Client: My target is a DUF3572 domain-containing protein from Alphaproteobacteria: MDREKAEITALRALAYLAGNEKNLDRMMRETGIDPRDLATTGDSGEILAGILDFLLGHEDMLIDFCEHEKMDALTPARARRLLPGAPMEDY

The starting nanobody is: EVQLVESGGGLVQPGRSLTLSCAASGFTFPPNLMGWYRQAPGKQRELVAAIVRNATIYADSVKGRFTISRDNAKNSIYLQMNSLRPEDTALYYCAALEEVEDEFYWGQGTQVTVSS

Predicted structure:
Amino acid sequence: MDREKAEITALRALAYLAGNEKNLDRMMRETGIDPRDLATTGDSGEILAGILDFLLGHEDMLIDFCEHEKMDALTPARARRLLPGAPMEDY
Amino acid sequence: EVQLVESGGGLVQPGRSLTLSCAASGFTFPPNLMGWYRQAPGKQRELVAAIVRNATIYADSVKGRFTISRDNAKNSIYLQMNSLRPEDTALYYCAALEEVEDEFYWGQGTQVTVSS
């Protein structure tokens, strides 16, 4: 897993969340990220990290995402570690 | 078979503009995720901009200067690059997620060179 693949995993997670307005709205409320706002400040890596943090904190969505994307259940957590601000000792 | 064909690269002076195009074909369904990456000599490929359904993401280094857009009727995405800098010099790749086979596809790349 490298940074590019980690970013792609997070983009896939965003596509999953954006496919359900309830999930997207919850993500925006909990993280403060609004991916539909072109004036949003911050680095893409930080935004993508926040999306993965949200998904990793919601096991039901995480499992469903990995099943839909044909992805190993550990892949989102591995991707998160390669993005900015990763909490190393807790995961 | 999925194909992504980039065009619009070239040599330009700093401060000028270019528009990149990427034509997509062979997808069973229009992809929800398409975007632009770039790779400068001696560097890793990096995300520039992506469209994910109705959302956009930009690298901080290009925010306010670059705009990604999509034309679903032509199965194409575009990257409008304004206020170009020498640091934008790179090979620019179109990318898309094919959801039926769950596979991420890359185009061949189009070279952008910004030099005085």

How does it sit?

Consultant: The structures and binding effects here are computed, not measured. Numbering runs sequentially along each chain, without an antibody scheme.

CDR2 lies across a largely nonpolar surface, with binder V52 on target L14 and A15, and binder A55 on target P35. In CDR1, L33 meets target L11 and R12. In CDR3, D102 forms a salt bridge with target R12 but sits near like-charged target E69, while F104 covers target I8. Framework R45 pairs with target E4.

Client: Before I put R53->Y and A55->Y on the order sheet, do they hurt binding?

Consultant: No, they are predicted to help, and this variant becomes the current lead. Binder Y53 gives up arginine's hydrogen bond to the target A15 backbone but lies against A15, A18 and G19. Binder Y55 reaches target L24 as well as P35. The rings probably cover this nonpolar patch well enough to offset a lost backbone bond between binder T56 and target P35, though neither earns the credit alone.

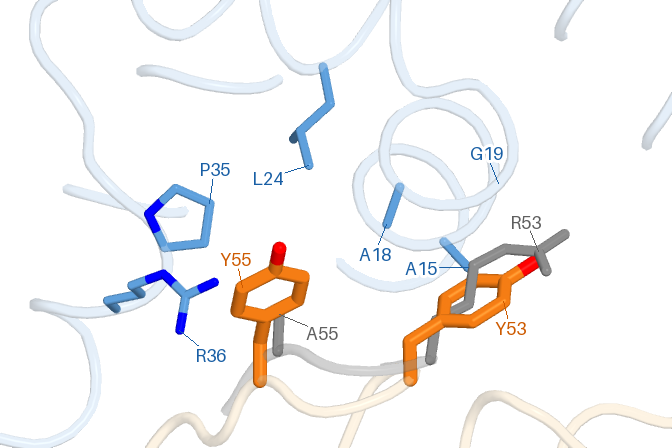
R53->Y and A55->Y, with old side chains gray, new ones orange, and target residues including A15, A18, L24 and P35 blue. In every panel, a dashed line is a polar contact in that particular model; the text goes by what most predictions agree on, which may be fewer bonds.

Client: Is Y55->E with T56->W an improvement or a regression?

Consultant: A large predicted regression, with no reliable placement on the target. Glutamate puts a charge where binder Y55 meets target L24 and P35, and tryptophan adds bulk where T56 grazes target L38 and A39. Either could be responsible.

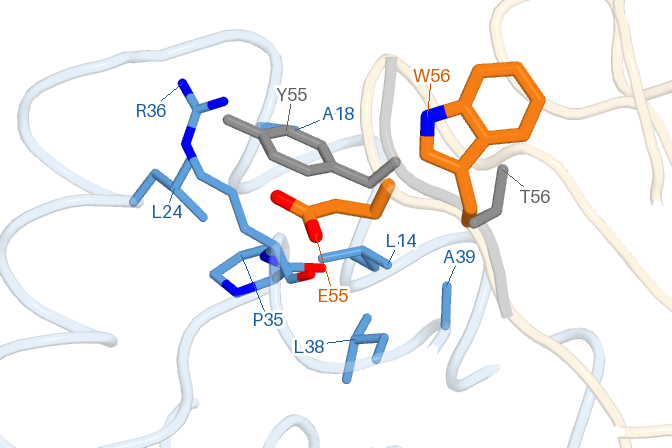
Y55->E and T56->W overlaid on the earlier pose, near target L24, P35, L38 and A39.

Client: Choose one label for E101->R: beneficial, detrimental or neutral.

Consultant: Neutral, by prediction, so the current lead stays. Neither side chain holds a steady target contact from this CDR3 position, which may be why reversing the charge matters so little.

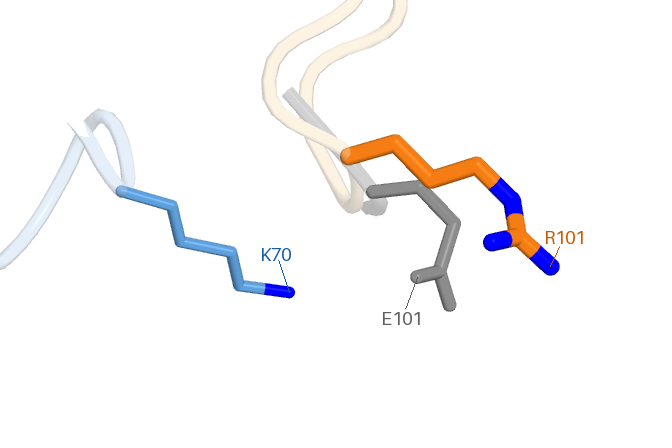
E101->R, shown with target K70.

Client: Verdict on T56->I, E101->T and F104->Y?

Consultant: Strongly beneficial in the predictions, and all three carry forward. Where threonine makes only glancing contact, binder I56 rests on target A39 and shares a backbone hydrogen bond with it. Binder Y58 gains another with target L38, suggesting a better seated CDR2. Binder T101 just brushes target K70, and Y104 keeps the contact with target I8. This round alone cannot divide the credit.

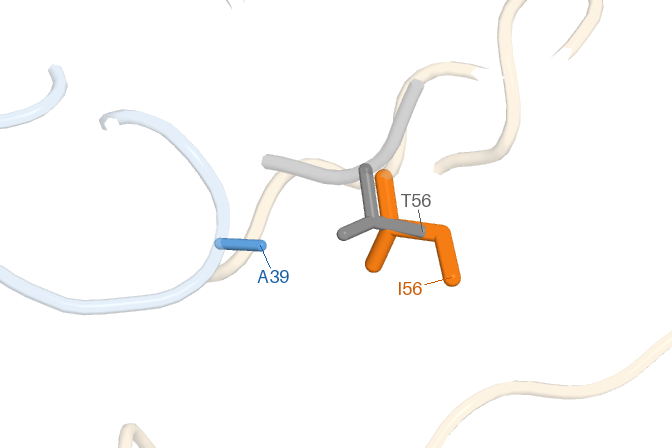
T56->I beside target A39.

Client: Would ordering V52->T, D102->I and Y104->H cost me binding?

Consultant: Yes, predicted binding suffers badly, and no dependable pose emerges. The edits put more polar groups where the current lead touches target L14, A15 and I8, and remove the charge that binder D102 now pairs with target K70. Their effects cannot be separated.

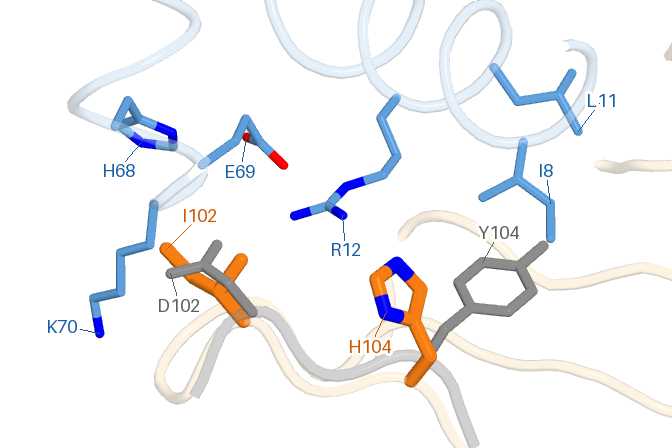
D102->I and Y104->H overlaid on the earlier pose, near target I8, R12, E69 and K70.

Client: Does L33->Y with T101->E improve on the current lead or fall behind?

Consultant: It is predicted to fall far behind, with its placement uncertain. Binder L33 fits against target L11 and R12, where tyrosine may be too large. Position 101 hardly touches the target, so I suspect the CDR1 edit, though it is not isolated.

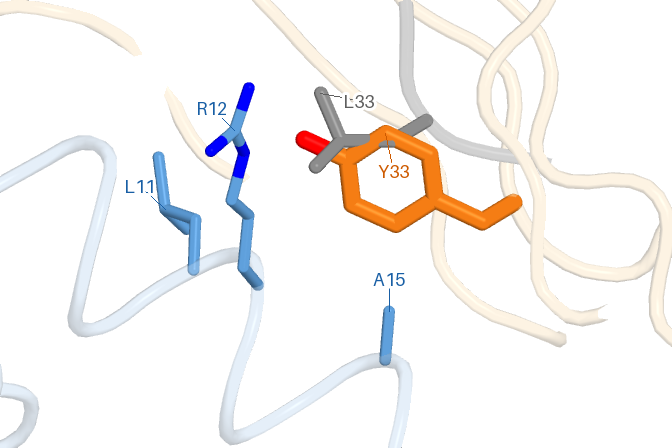
L33->Y with target L11, R12 and A15.

Client: Which label fits Y55->D with L97->Q?

Consultant: Detrimental, severely so in the predictions, with no trustworthy pose. In the current lead, binder Y55 spans target A18, L24, P35 and R36, and binder L97 leans on target R12. A short, charged aspartate is unlikely to replace that ring's coverage, although glutamine may contribute to the loss.

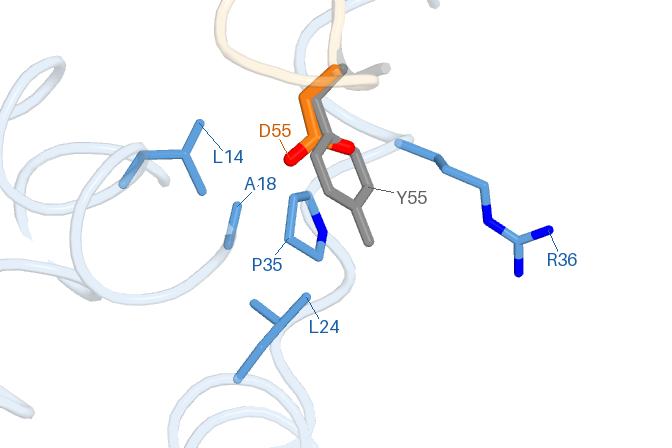
Y55->D overlaid on the earlier pose, near target A18, L24, P35 and R36.

Client: Your verdict on I56->T alone?

Consultant: Detrimental to predicted binding. Threonine loses the packing and backbone bond with target A39 and only skims P35 and L38. Binder Y58 also loses its backbone bond to target L38. This isolates position 56 and suggests that isoleucine helps hold the neighboring backbone where it can pair with the target.

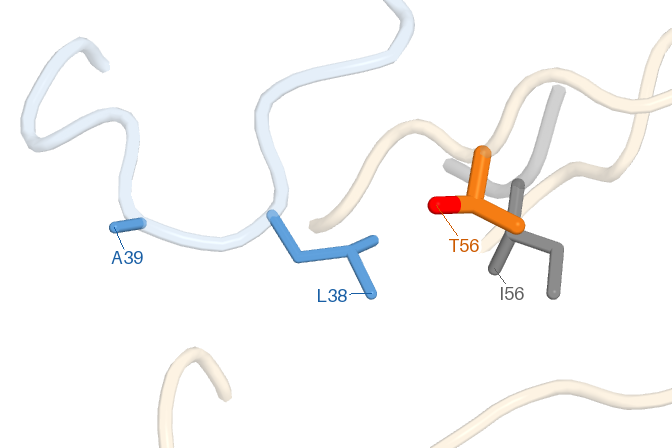
I56->T beside target L38 and A39.

Client: Before I order Y53->P, does it hurt binding?

Consultant: Yes, binding is expected to suffer greatly, and the nanobody finds no convincing placement. Binder Y53 lies against target A15, A18 and G19. Proline removes that aromatic ring and restricts the backbone, so it may both uncover the patch and distort CDR2.

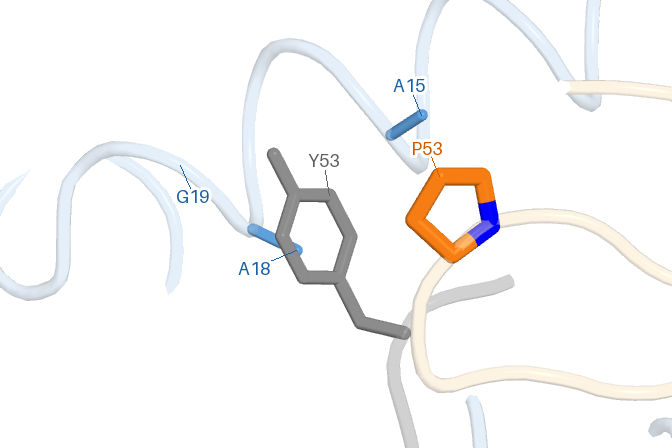
Y53->P with target A15, A18 and G19.

Client: Are L33->T, I57->V and Y104->F an improvement or a regression?

Consultant: A predicted regression. Binder T33 gives up target L11 and R12 for a faint touch on A15, and binder V57 keeps target L38 but loses L11. Binder F104 still covers target I8, so the two shortened side chains are the likelier cause.

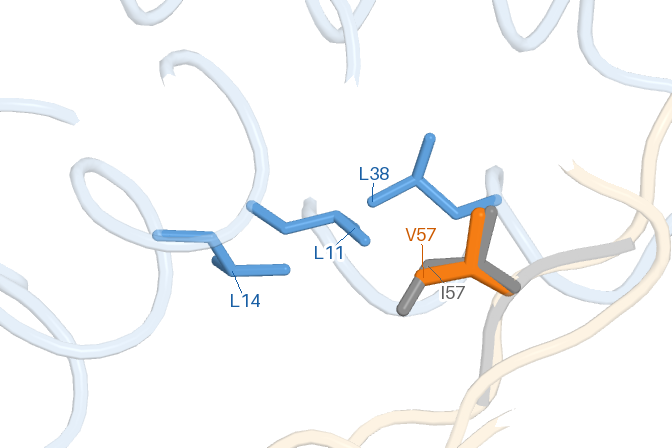
I57->V with target L11, L14 and L38.

Client: How would you label I56->V with L97->I?

Consultant: Strongly detrimental, as modelled. Binder V56 still touches target A39 but lacks the backbone bond, while I97 stays on target R12. Binder Y53 and Y55 lose target G19 and A18, respectively. Even conservative swaps may shift the fit, though these contacts hardly explain so large a drop.

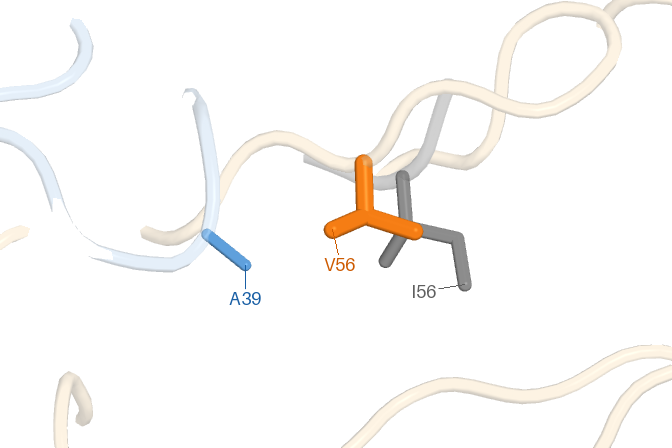
I56->V beside target A39.

Client: Verdict on V52->L, Y58->S and L97->Y?

Consultant: Heavily detrimental in prediction, without a credible pose. Leucine may crowd target L14 and A15, serine removes the ring lying on target A39, and tyrosine adds bulk beside target R12. No single edit can be blamed.

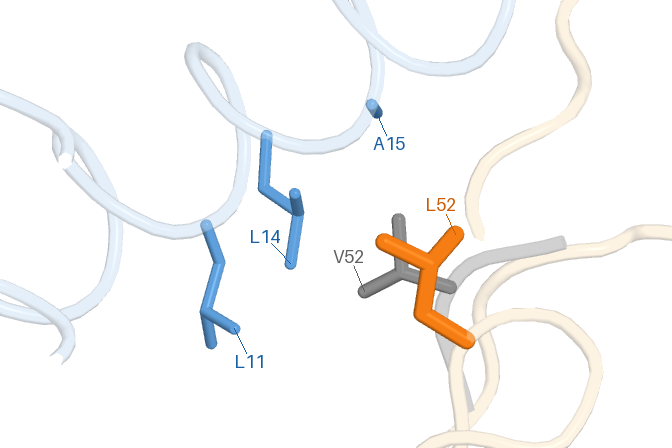
V52->L with target L11, L14 and A15.

Client: If Y53->G and D102->A go on the order sheet, does binding suffer?

Consultant: Yes, the computed loss is large. Binder G53 has no lasting contact where tyrosine covers target A15, A18 and G19. Binder A102 loses the salt bridge to target K70 and only grazes R12 and E69. Both loops give up contact, so both may contribute.

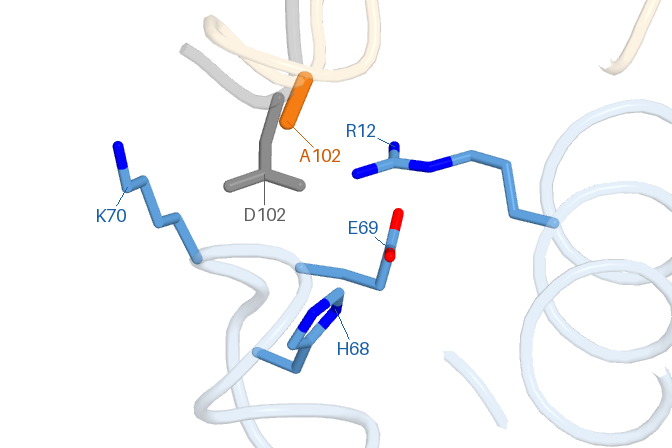
D102->A with target R12, H68, E69 and K70.

Client: Is V52->I a step forward or back?

Consultant: A large predicted step back. Isoleucine keeps target L14 but loses A15. Binder Y58 also loses its hydrogen bonds to target L38 and S44, and binder K63 its bond to target S44. I infer that the space is tight enough for one extra carbon to displace the neighboring segment.

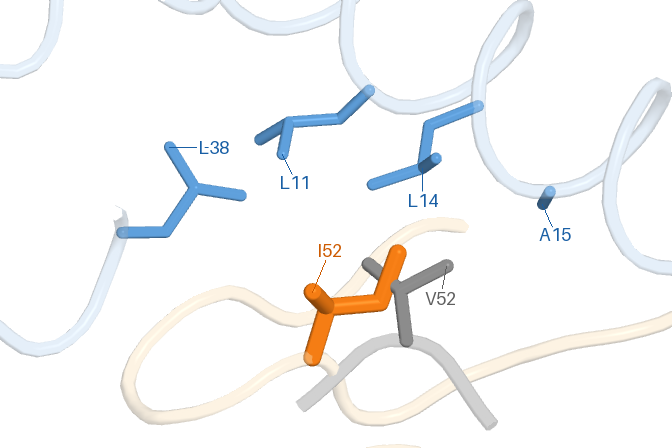
V52->I with target L11, L14, A15 and L38.

Client: Beneficial, detrimental or neutral for Y55->M, D102->N and Y104->V?

Consultant: Detrimental, as modelled. Binder M55 touches target L14 and P35 but gives up A18, L24 and R36. Binder N102 has no salt bridge to target K70, and V104 scarcely reaches target I8. Reduced coverage and the lost charge pair are both plausible causes.

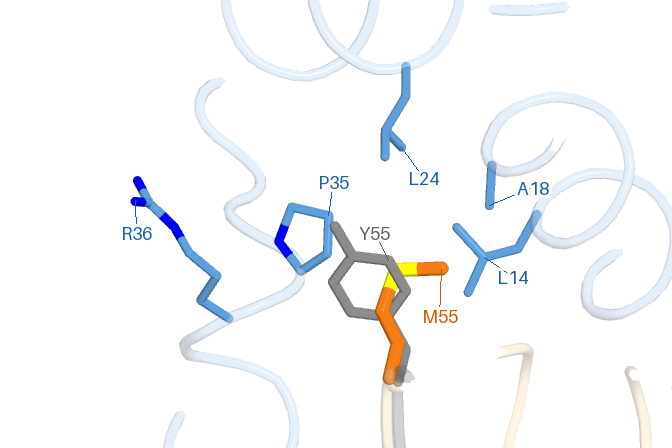
Y55->M with target L14, A18, L24, P35 and R36.

Client: What is the verdict on D102->K?

Consultant: Beneficial, by prediction, and it joins the current lead. Aspartate pairs with target K70 but sits close to negative E69. Lysine forms a salt bridge with target E69 and lies along H68, E69 and K70. Turning that repulsion into attraction, with a longer side chain to pack, probably explains the gain.

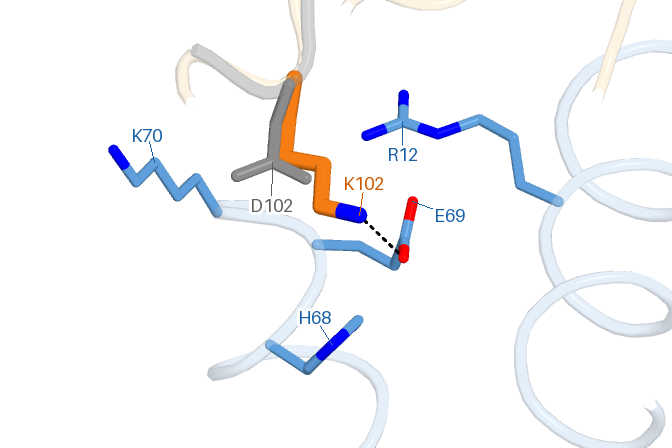
D102->K with target R12, H68, E69 and K70.

Client: Before I order L97->E, does it hurt binding?

Consultant: No, it is essentially neutral in the predictions, so L97 stays. Glutamate trades packing on target R12 for a salt bridge with it, but also comes near target E69. The attraction and repulsion may cancel.

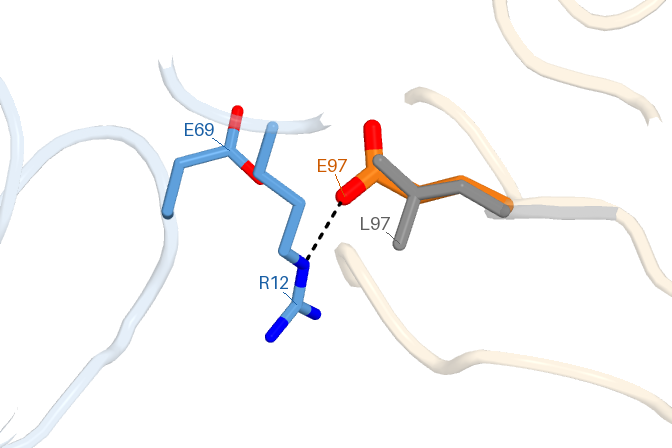
L97->E with target R12 and E69.

Client: Is K102->Y an improvement or a regression over the current lead?

Consultant: A large predicted regression. The salt bridge to target E69 disappears and the nanobody adopts a different pose, with Y102 against target M28 and D34 and hydrogen-bonded to D34 and R36. Those contacts belong to another arrangement, so they do not add to the existing interface.

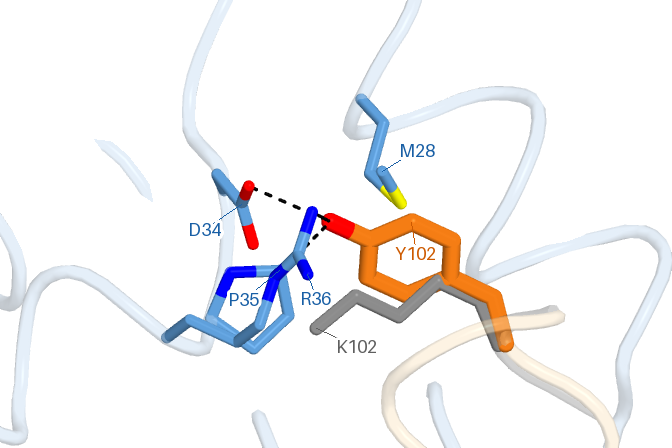
K102->Y with the earlier binder overlaid on the new pose, near target M28, D34, P35 and R36.

Client: Which design comes out best overall?

Consultant: The one carrying R53->Y, A55->Y, T56->I, E101->T, D102->K and F104->Y. It is predicted to bind far better than the start, with a confidently modelled interface.

Its sequence is: EVQLVESGGGLVQPGRSLTLSCAASGFTFPPNLMGWYRQAPGKQRELVAAIVYNYIIYADSVKGRFTISRDNAKNSIYLQMNSLRPEDTALYYCAALEEVTKEYYWGQGTQVTVSS

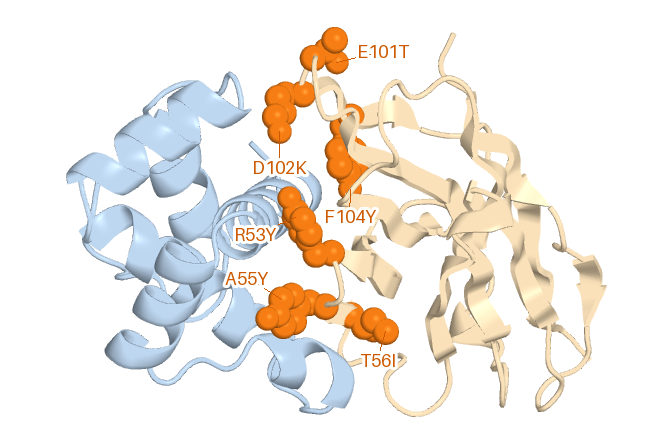
The final complex, with the target pale blue, the binder pale orange and side chains that differ from the start as orange spheres.

Client: What does this target want from a binder?

Consultant: The predictions favor a closely fitted, largely nonpolar CDR2. That means valine at 52 against target L14 and A15, tyrosines at 53 and 55 over the patch around target A18 and P35, and isoleucines at 56 and 57, with binder I56 and Y58 bonding to the backbone of target A39 and L38. In CDR3 they favor lysine at 102, facing target E69. Single edits support the choices at 52, 56 and 102 most directly. Combined edits also point to leucine at 33 on target L11 and R12, and a ring such as tyrosine at 104 on target I8. Binder position 101 appears tolerant, and 97 accepts leucine or glutamate.

They disfavor extra bulk at 52, proline at 53, threonine at 56 and tyrosine at 102. With less certainty, they also disfavor acidic residues at 55 and shorter side chains over the target's nonpolar surface.